Tuning a minibinder against a Campylobacter RelE/ParE family toxin

The starting design is a 63-residue minibinder that lays one strand and one helix against its target, a RelE/ParE family toxin from a Campylobacter type II toxin-antitoxin system. All structures and binding outcomes here come from computation, not experiment.

Target: MNIILTEYFIESLGKIVDFIAKGSEARADKFADDVFAAIQSATFMPKKHRKNEFLGDENARDIIFKGYVITFCIKENELEVLEIFKENLPSFY

Starting design: SAALERALERLRALGVDVEPDGQYHRFRTPLPVLKQALAVAWDVYDAKQEIKREARAAGLPVQ

Predicted structure:
Amino acid sequence: MNIILTEYFIESLGKIVDFIAKGSEARADKFADDVFAAIQSATFMPKKHRKNEFLGDENARDIIFKGYVITFCIKENELEVLEIFKENLPSFY
Amino acid sequence: SAALERALERLRALGVDVEPDGQYHRFRTPLPVLKQALAVAWDVYDAKQEIKREARAAGLPVQ
């Protein structure tokens, strides 16, 4: 199985990791590992994850961990990762 | 930019298929190298942020 990383996902992840790294490089490294584990876990039974209602695509799903949401689309033998964001995070944060 | 092209070549060396997507890229990543590819993809992000910072300092529009 292949994971398609969109550049928008890379940008979204980069902003979060960059913010965490300002306070602690170790926490940023741990967060990046957590994101990897979440995506890897989603390759097993990807349709069990919450439907993403914003996209209107029946194959769009959300991975939820530690207050973050990773949005992905299920394809035949691929998982396309679209975005990561902090759920309920204030805009100034 | 040279930093961006180096990061893309590192992704290709890992076995990532770097596909054009308009003015952006999509990275078809074999699952076994996903962790390493995410680390290199950070360099893609950094390279783009550097370009934005330089344009801003020169008073140019930033997209």

The binder's second strand pairs with a target strand, with backbone hydrogen bonds from H25, F27 and T29 to target E7, L5 and I3. Loop residue L31 continues the pairing to target M1. The binder's second helix covers a largely hydrophobic surface that includes target L5, I10 and F36, while its K48 and K52 form salt bridges with target E7 and E11. Each step makes replacements in the current lead, the best binder so far.

Problem 1. What does A7L/H25Y/W42L do, spread over the first helix, second strand and second helix?

Solution. By the model, binding becomes far less likely. H25 originally hydrogen-bonds to target E7, W42 lies against target G14 and V17, and A7 is outside the interface. The variant cannot be placed reliably, so no single replacement can be blamed.

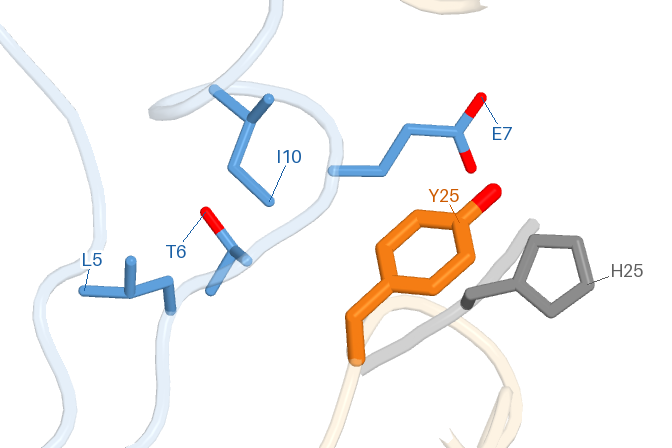
H25Y beside target L5, T6, E7 and I10, with the old side chain gray, the new one orange and target residues blue. Here and below, any dashes link polar atoms that lie close in one sampled model; the text counts only contacts that most of the models share.

Problem 2. How does K35L, in the second helix, fare?

Solution. This variant is far less likely to bind in the model, which finds no dependable arrangement. K35 rests on target F36, near acidic D33. Leucine keeps hydrocarbon but drops the charge, suggesting that a positive tip matters here.

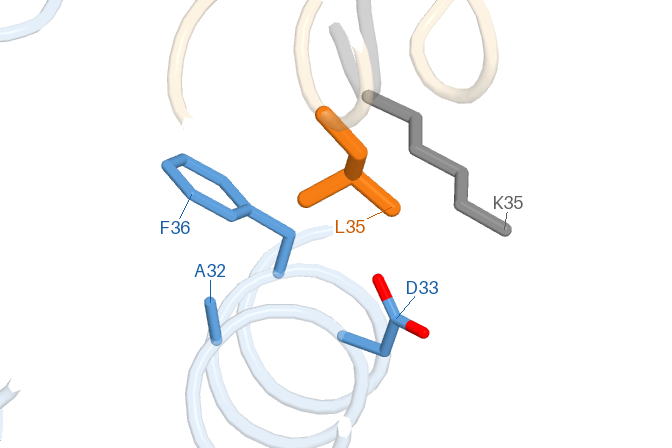
K35L with target A32, D33 and F36.

Problem 3. What follows from R26V/L31M/L38F, across strand, loop and helix?

Solution. The predicted chance of binding is about the same, and the starting design remains the current lead. V26 gives up a salt bridge to target E80 but also escapes the like charge of target K75. M31 trades a backbone bond to target M1 for a hydrogen bond to Q40. F38 leaves target L5 and reaches I10, L13 and G14. Gains and losses may cancel.

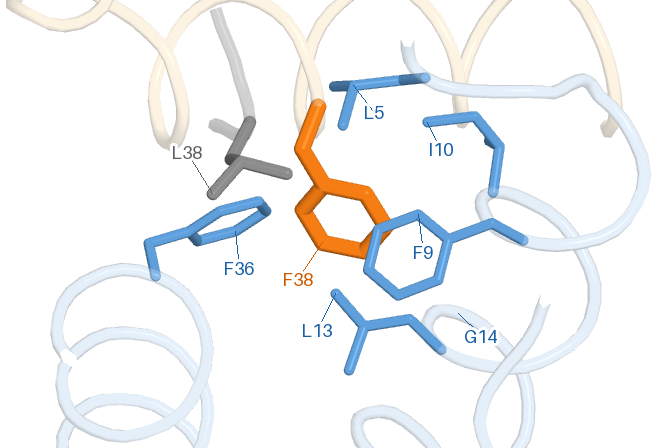
L38F among target L5, F9, I10, L13, G14 and F36.

Problem 4. What is the effect of P30A, at the end of the second strand?

Solution. The model rates it less likely to bind. P30 only grazes target M1 and N2, yet with alanine its neighbors T29 and L31 each lose a hydrogen bond to the target backbone, and K52 loses its salt bridge. Proline's rigid ring probably holds this corner in shape.

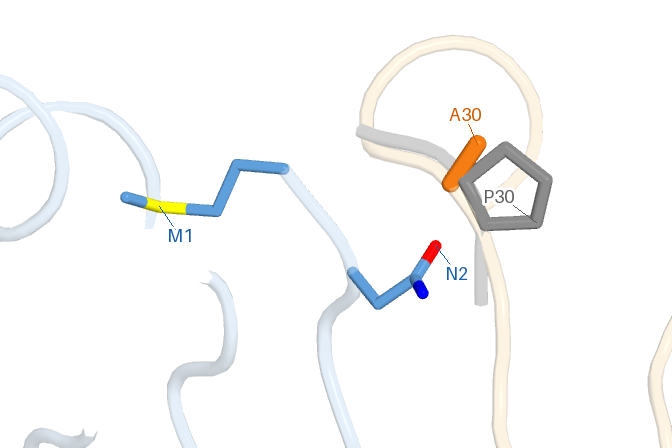
P30A next to target M1 and N2.

Problem 5. How does Y24R/H25Y/E54R, in the second strand and second helix, compare?

Solution. Binding is computed to be about as likely as before, so nothing is kept. R24 adds a salt bridge to target E11 while K52 loses its own, perhaps an even exchange. Y25 keeps the backbone bonds to target E7 but replaces histidine's side-chain hydrogen bond with packing. Position 54 stays off the interface.

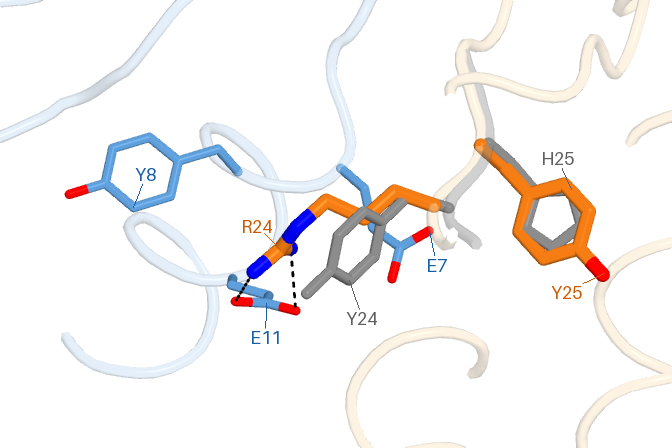
H25Y and Y24R with target E7, Y8 and E11.

Problem 6. What happens with Y24R/H25G/W42Y, in the same strand and helix?

Solution. The design is far less likely to bind, according to the model. The old residues meet target E7, G14 and V17, but the new ones cannot be located with confidence. Flexible glycine might loosen the paired strand, though this step does not isolate it.

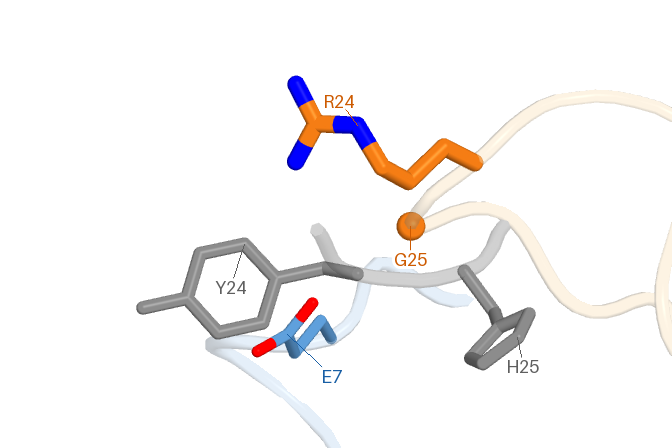
H25G and Y24R near target E7.

Problem 7. Where does Y45E, in the second helix, leave the design?

Solution. It leaves it far less likely to bind by the model, with no settled position on the target. Y45 lies across target E11, G14 and K15. Glutamate removes that broad ring and brings negative charge near target E11 and D18, and either could explain the loss.

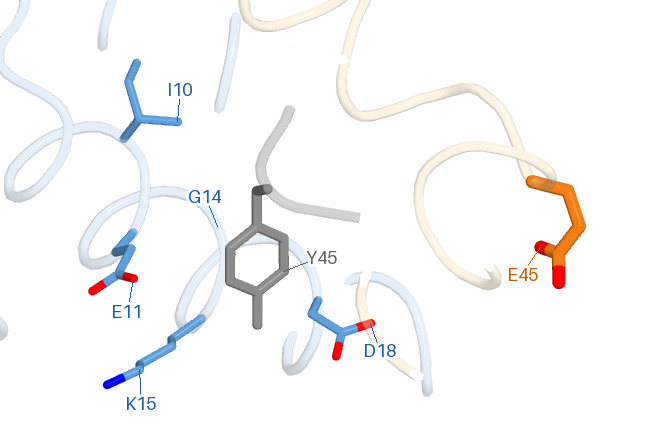
Y45E laid onto the earlier design's pose, with target I10, E11, G14, K15 and D18.

Problem 8. What does the helix replacement W42L do alone?

Solution. The model finds it more likely to bind, and it becomes the current lead. Tryptophan touches target G14 and V17, whereas leucine meets L13, so the smaller side chain may fit better between the helices. The gain comes although K52 loses its salt bridge and binder D46 approaches the like-charged target D18. The drop in step 1 therefore seems to involve A7L, H25Y or the combination.

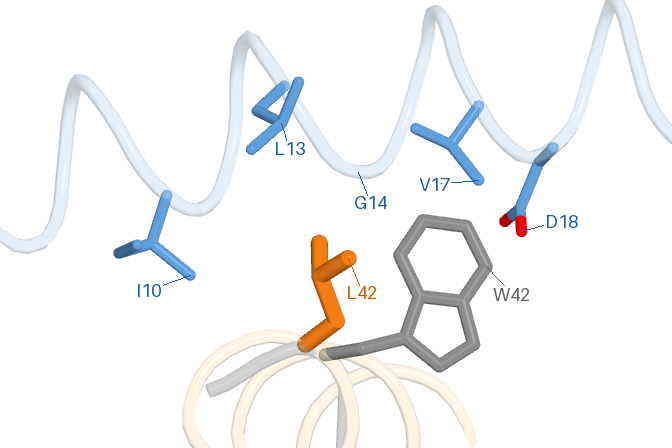
W42L facing target I10, L13, G14, V17 and D18.

Problem 9. How does the loop respond to P32S?

Solution. The modelled likelihood of binding hardly moves, and P32 stays. Neither side chain holds a lasting target contact, though L31 now touches target Q40. This proline appears less important than P30.

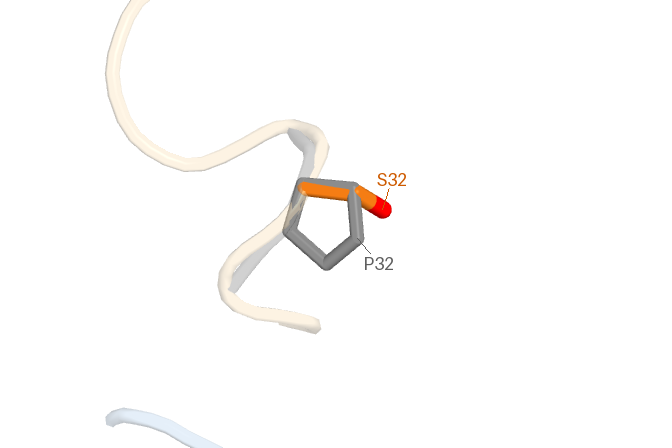
P32S, with no target residue close enough to draw.

Problem 10. What comes of Y24R/H25Y/L31K, in the strand and loop?

Solution. Binding is more likely, by the model, and all three replacements join W42L in the current lead. R24 gains a salt bridge to target E11, and Y25 retains the backbone bonds to target E7. K31 loses the backbone bond to target M1, but still lies along I3 and T43 and adds a hydrogen bond to T43. Unlike in step 5, K52 has no bridge left to lose, so R24's may now be a net gain. Credit cannot go to any one replacement.

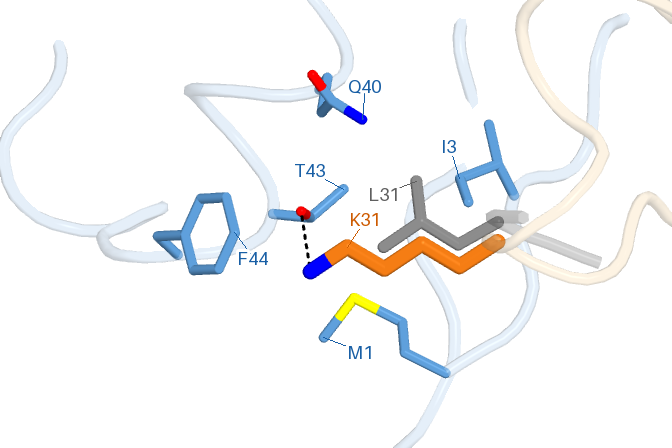
L31K with target M1, I3, Q40, T43 and F44.

Problem 11. How does T29V/K31I/I51Q, spanning strand, loop and helix, turn out?

Solution. It is predicted to be less likely to bind. V29 keeps its backbone pairing and touches target L5, but lacks the hydroxyl that bonds to the backbone of target I3. I31 adds contact with target M1 but loses the hydrogen bond to T43. Position 51 stays clear of the target, while R24 loses its packing against target E11. The extra hydrophobic contact seems not to repay the lost polar bonds.

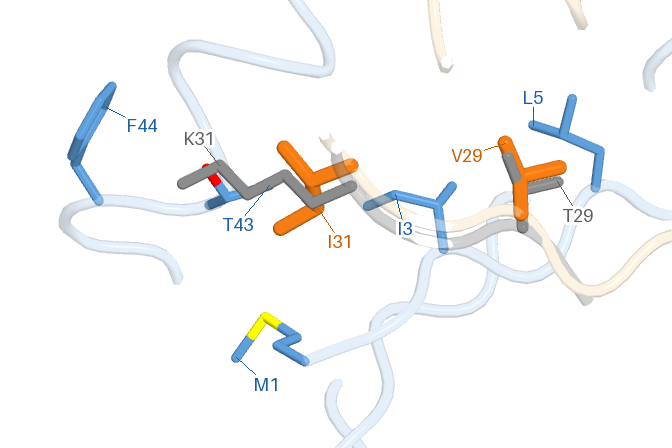
K31I and T29V with target M1, I3, L5, T43 and F44.

Problem 12. What results from F27L/L38Y/A41I, in the second strand and second helix?

Solution. The model judges binding far less likely, and the binder sits differently. L27 pairs with target I3 where F27 pairs with L5, suggesting a slipped strand. Y38 adds contact with target I10 and a hydrogen bond to the backbone of G14, while I41 still meets target I10. Shrinking one core side chain and enlarging two may distort the fit.

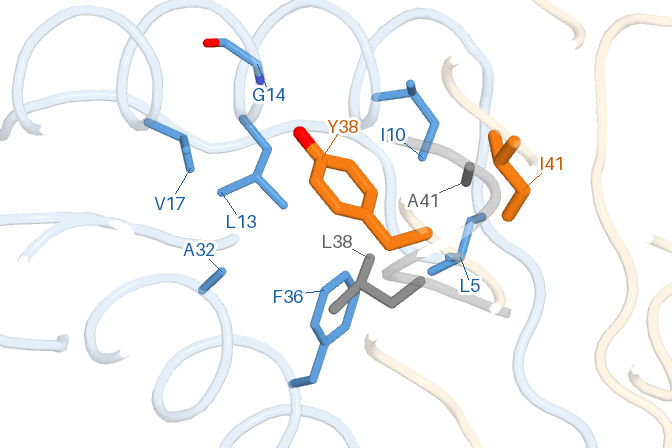
L38Y and A41I among target L5, I10, L13, G14 and F36.

Problem 13. What does E54R do alone, far along the second helix?

Solution. The design is about equally likely to bind in the model, and E54 stays. Neither residue engages the target, which probably explains why reversing the charge matters so little.

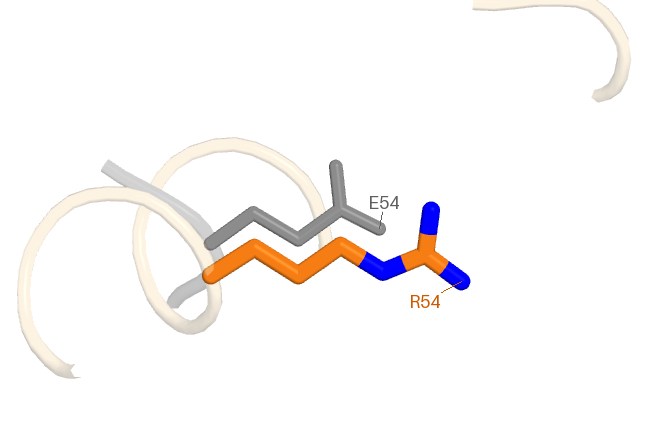
E54R, with no target residue within drawing range.

Problem 14. How does Y25H/K31L/Q49E fare, restoring two starting residues and altering the second helix?

Solution. Predicted binding is about as likely, so the current lead stands. H25 regains its side-chain hydrogen bond to target E7. L31 recovers the backbone bond to target M1 but loses touch with T43, and position 49 remains unengaged. Lysine at 31 thus appears to be one workable option among others.

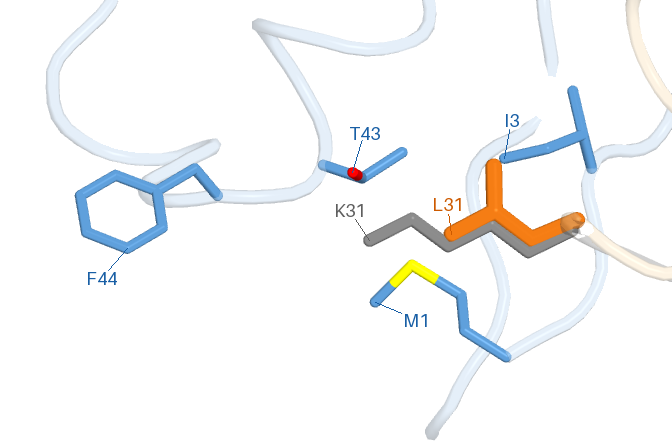
K31L beside target M1, I3, T43 and F44.

Problem 15. What is the outcome of K35R, in the second helix?

Solution. By the model, the chance of binding is essentially unchanged, and K35 is retained. Arginine keeps the contact with target F36 and adds a salt bridge to D33, without evident benefit. Alongside K35L, this supports a preference for a long, positive side chain.

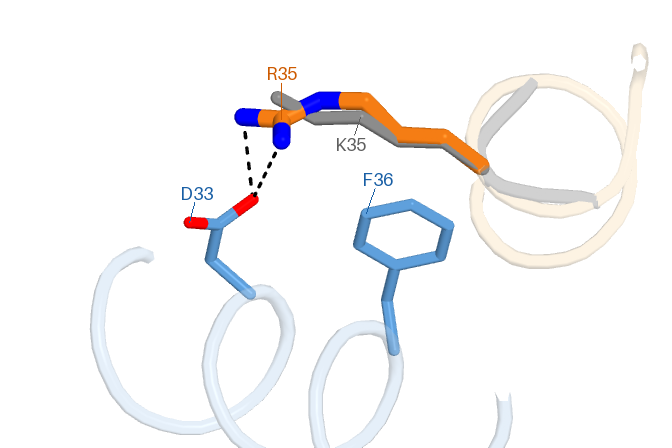
K35R with target D33 and F36.

Problem 16. What does I51L do in the same helix?

Solution. The model finds it neither more nor less likely to bind, and I51 stays. The two hydrophobic side chains are similar, and neither makes a persistent target contact.

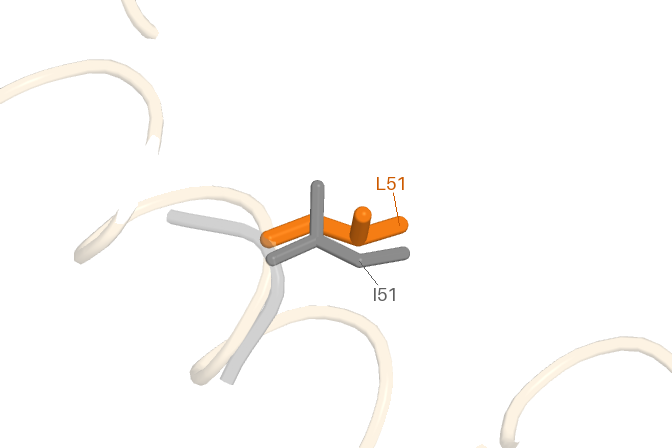
I51L, with no target residue near enough to show.

The best design overall comes from step 10 and carries Y24R/H25Y/L31K/W42L. By the model, it is far more likely to bind than the starting design, and its interface is predicted with confidence.

Final design: SAALERALERLRALGVDVEPDGQRYRFRTPKPVLKQALAVALDVYDAKQEIKREARAAGLPVQ

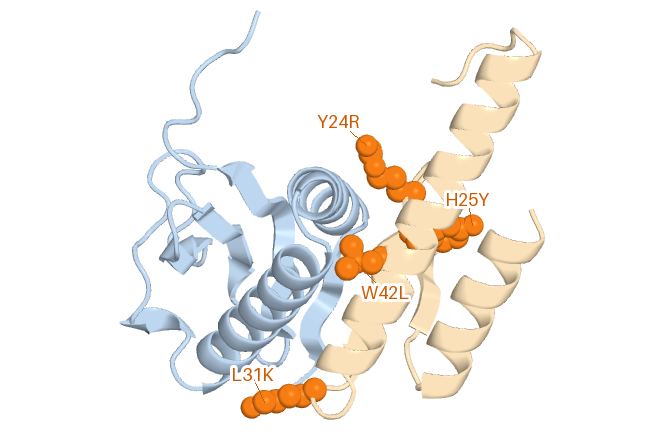
The whole final complex, with the target pale blue, the binder pale orange and side chains that differ from the start as orange spheres.

For this target, the predictions favor a binder strand whose positions 25, 27 and 29 pair with target E7, L5 and I3. Phenylalanine at 27 covers target L5 and I10, threonine at 29 supplies a hydroxyl, and proline at 30 seems to brace the strand's end. Position 25 accepts histidine or tyrosine, and 31 accepts lysine, leucine or methionine. Around the edge, positive binder residues meet target acids: R24 with E11, R26 with E80, R28 with E78 and K48 with E7.

On the helix, the predictions favor leucines at 34, 38 and 42 and alanine at 41 over the target's hydrophobic surface, with lysine or arginine at 35 and tyrosine at 45. They disfavor alanine at 30, leucine at 35 and glutamate at 45. Combinations that put glycine in the strand, strip the polar groups from 29 and 31, or redistribute bulk among 27, 38 and 41 also fare poorly, while the single replacements tried at 32, 51 and 54 offer no predicted gain.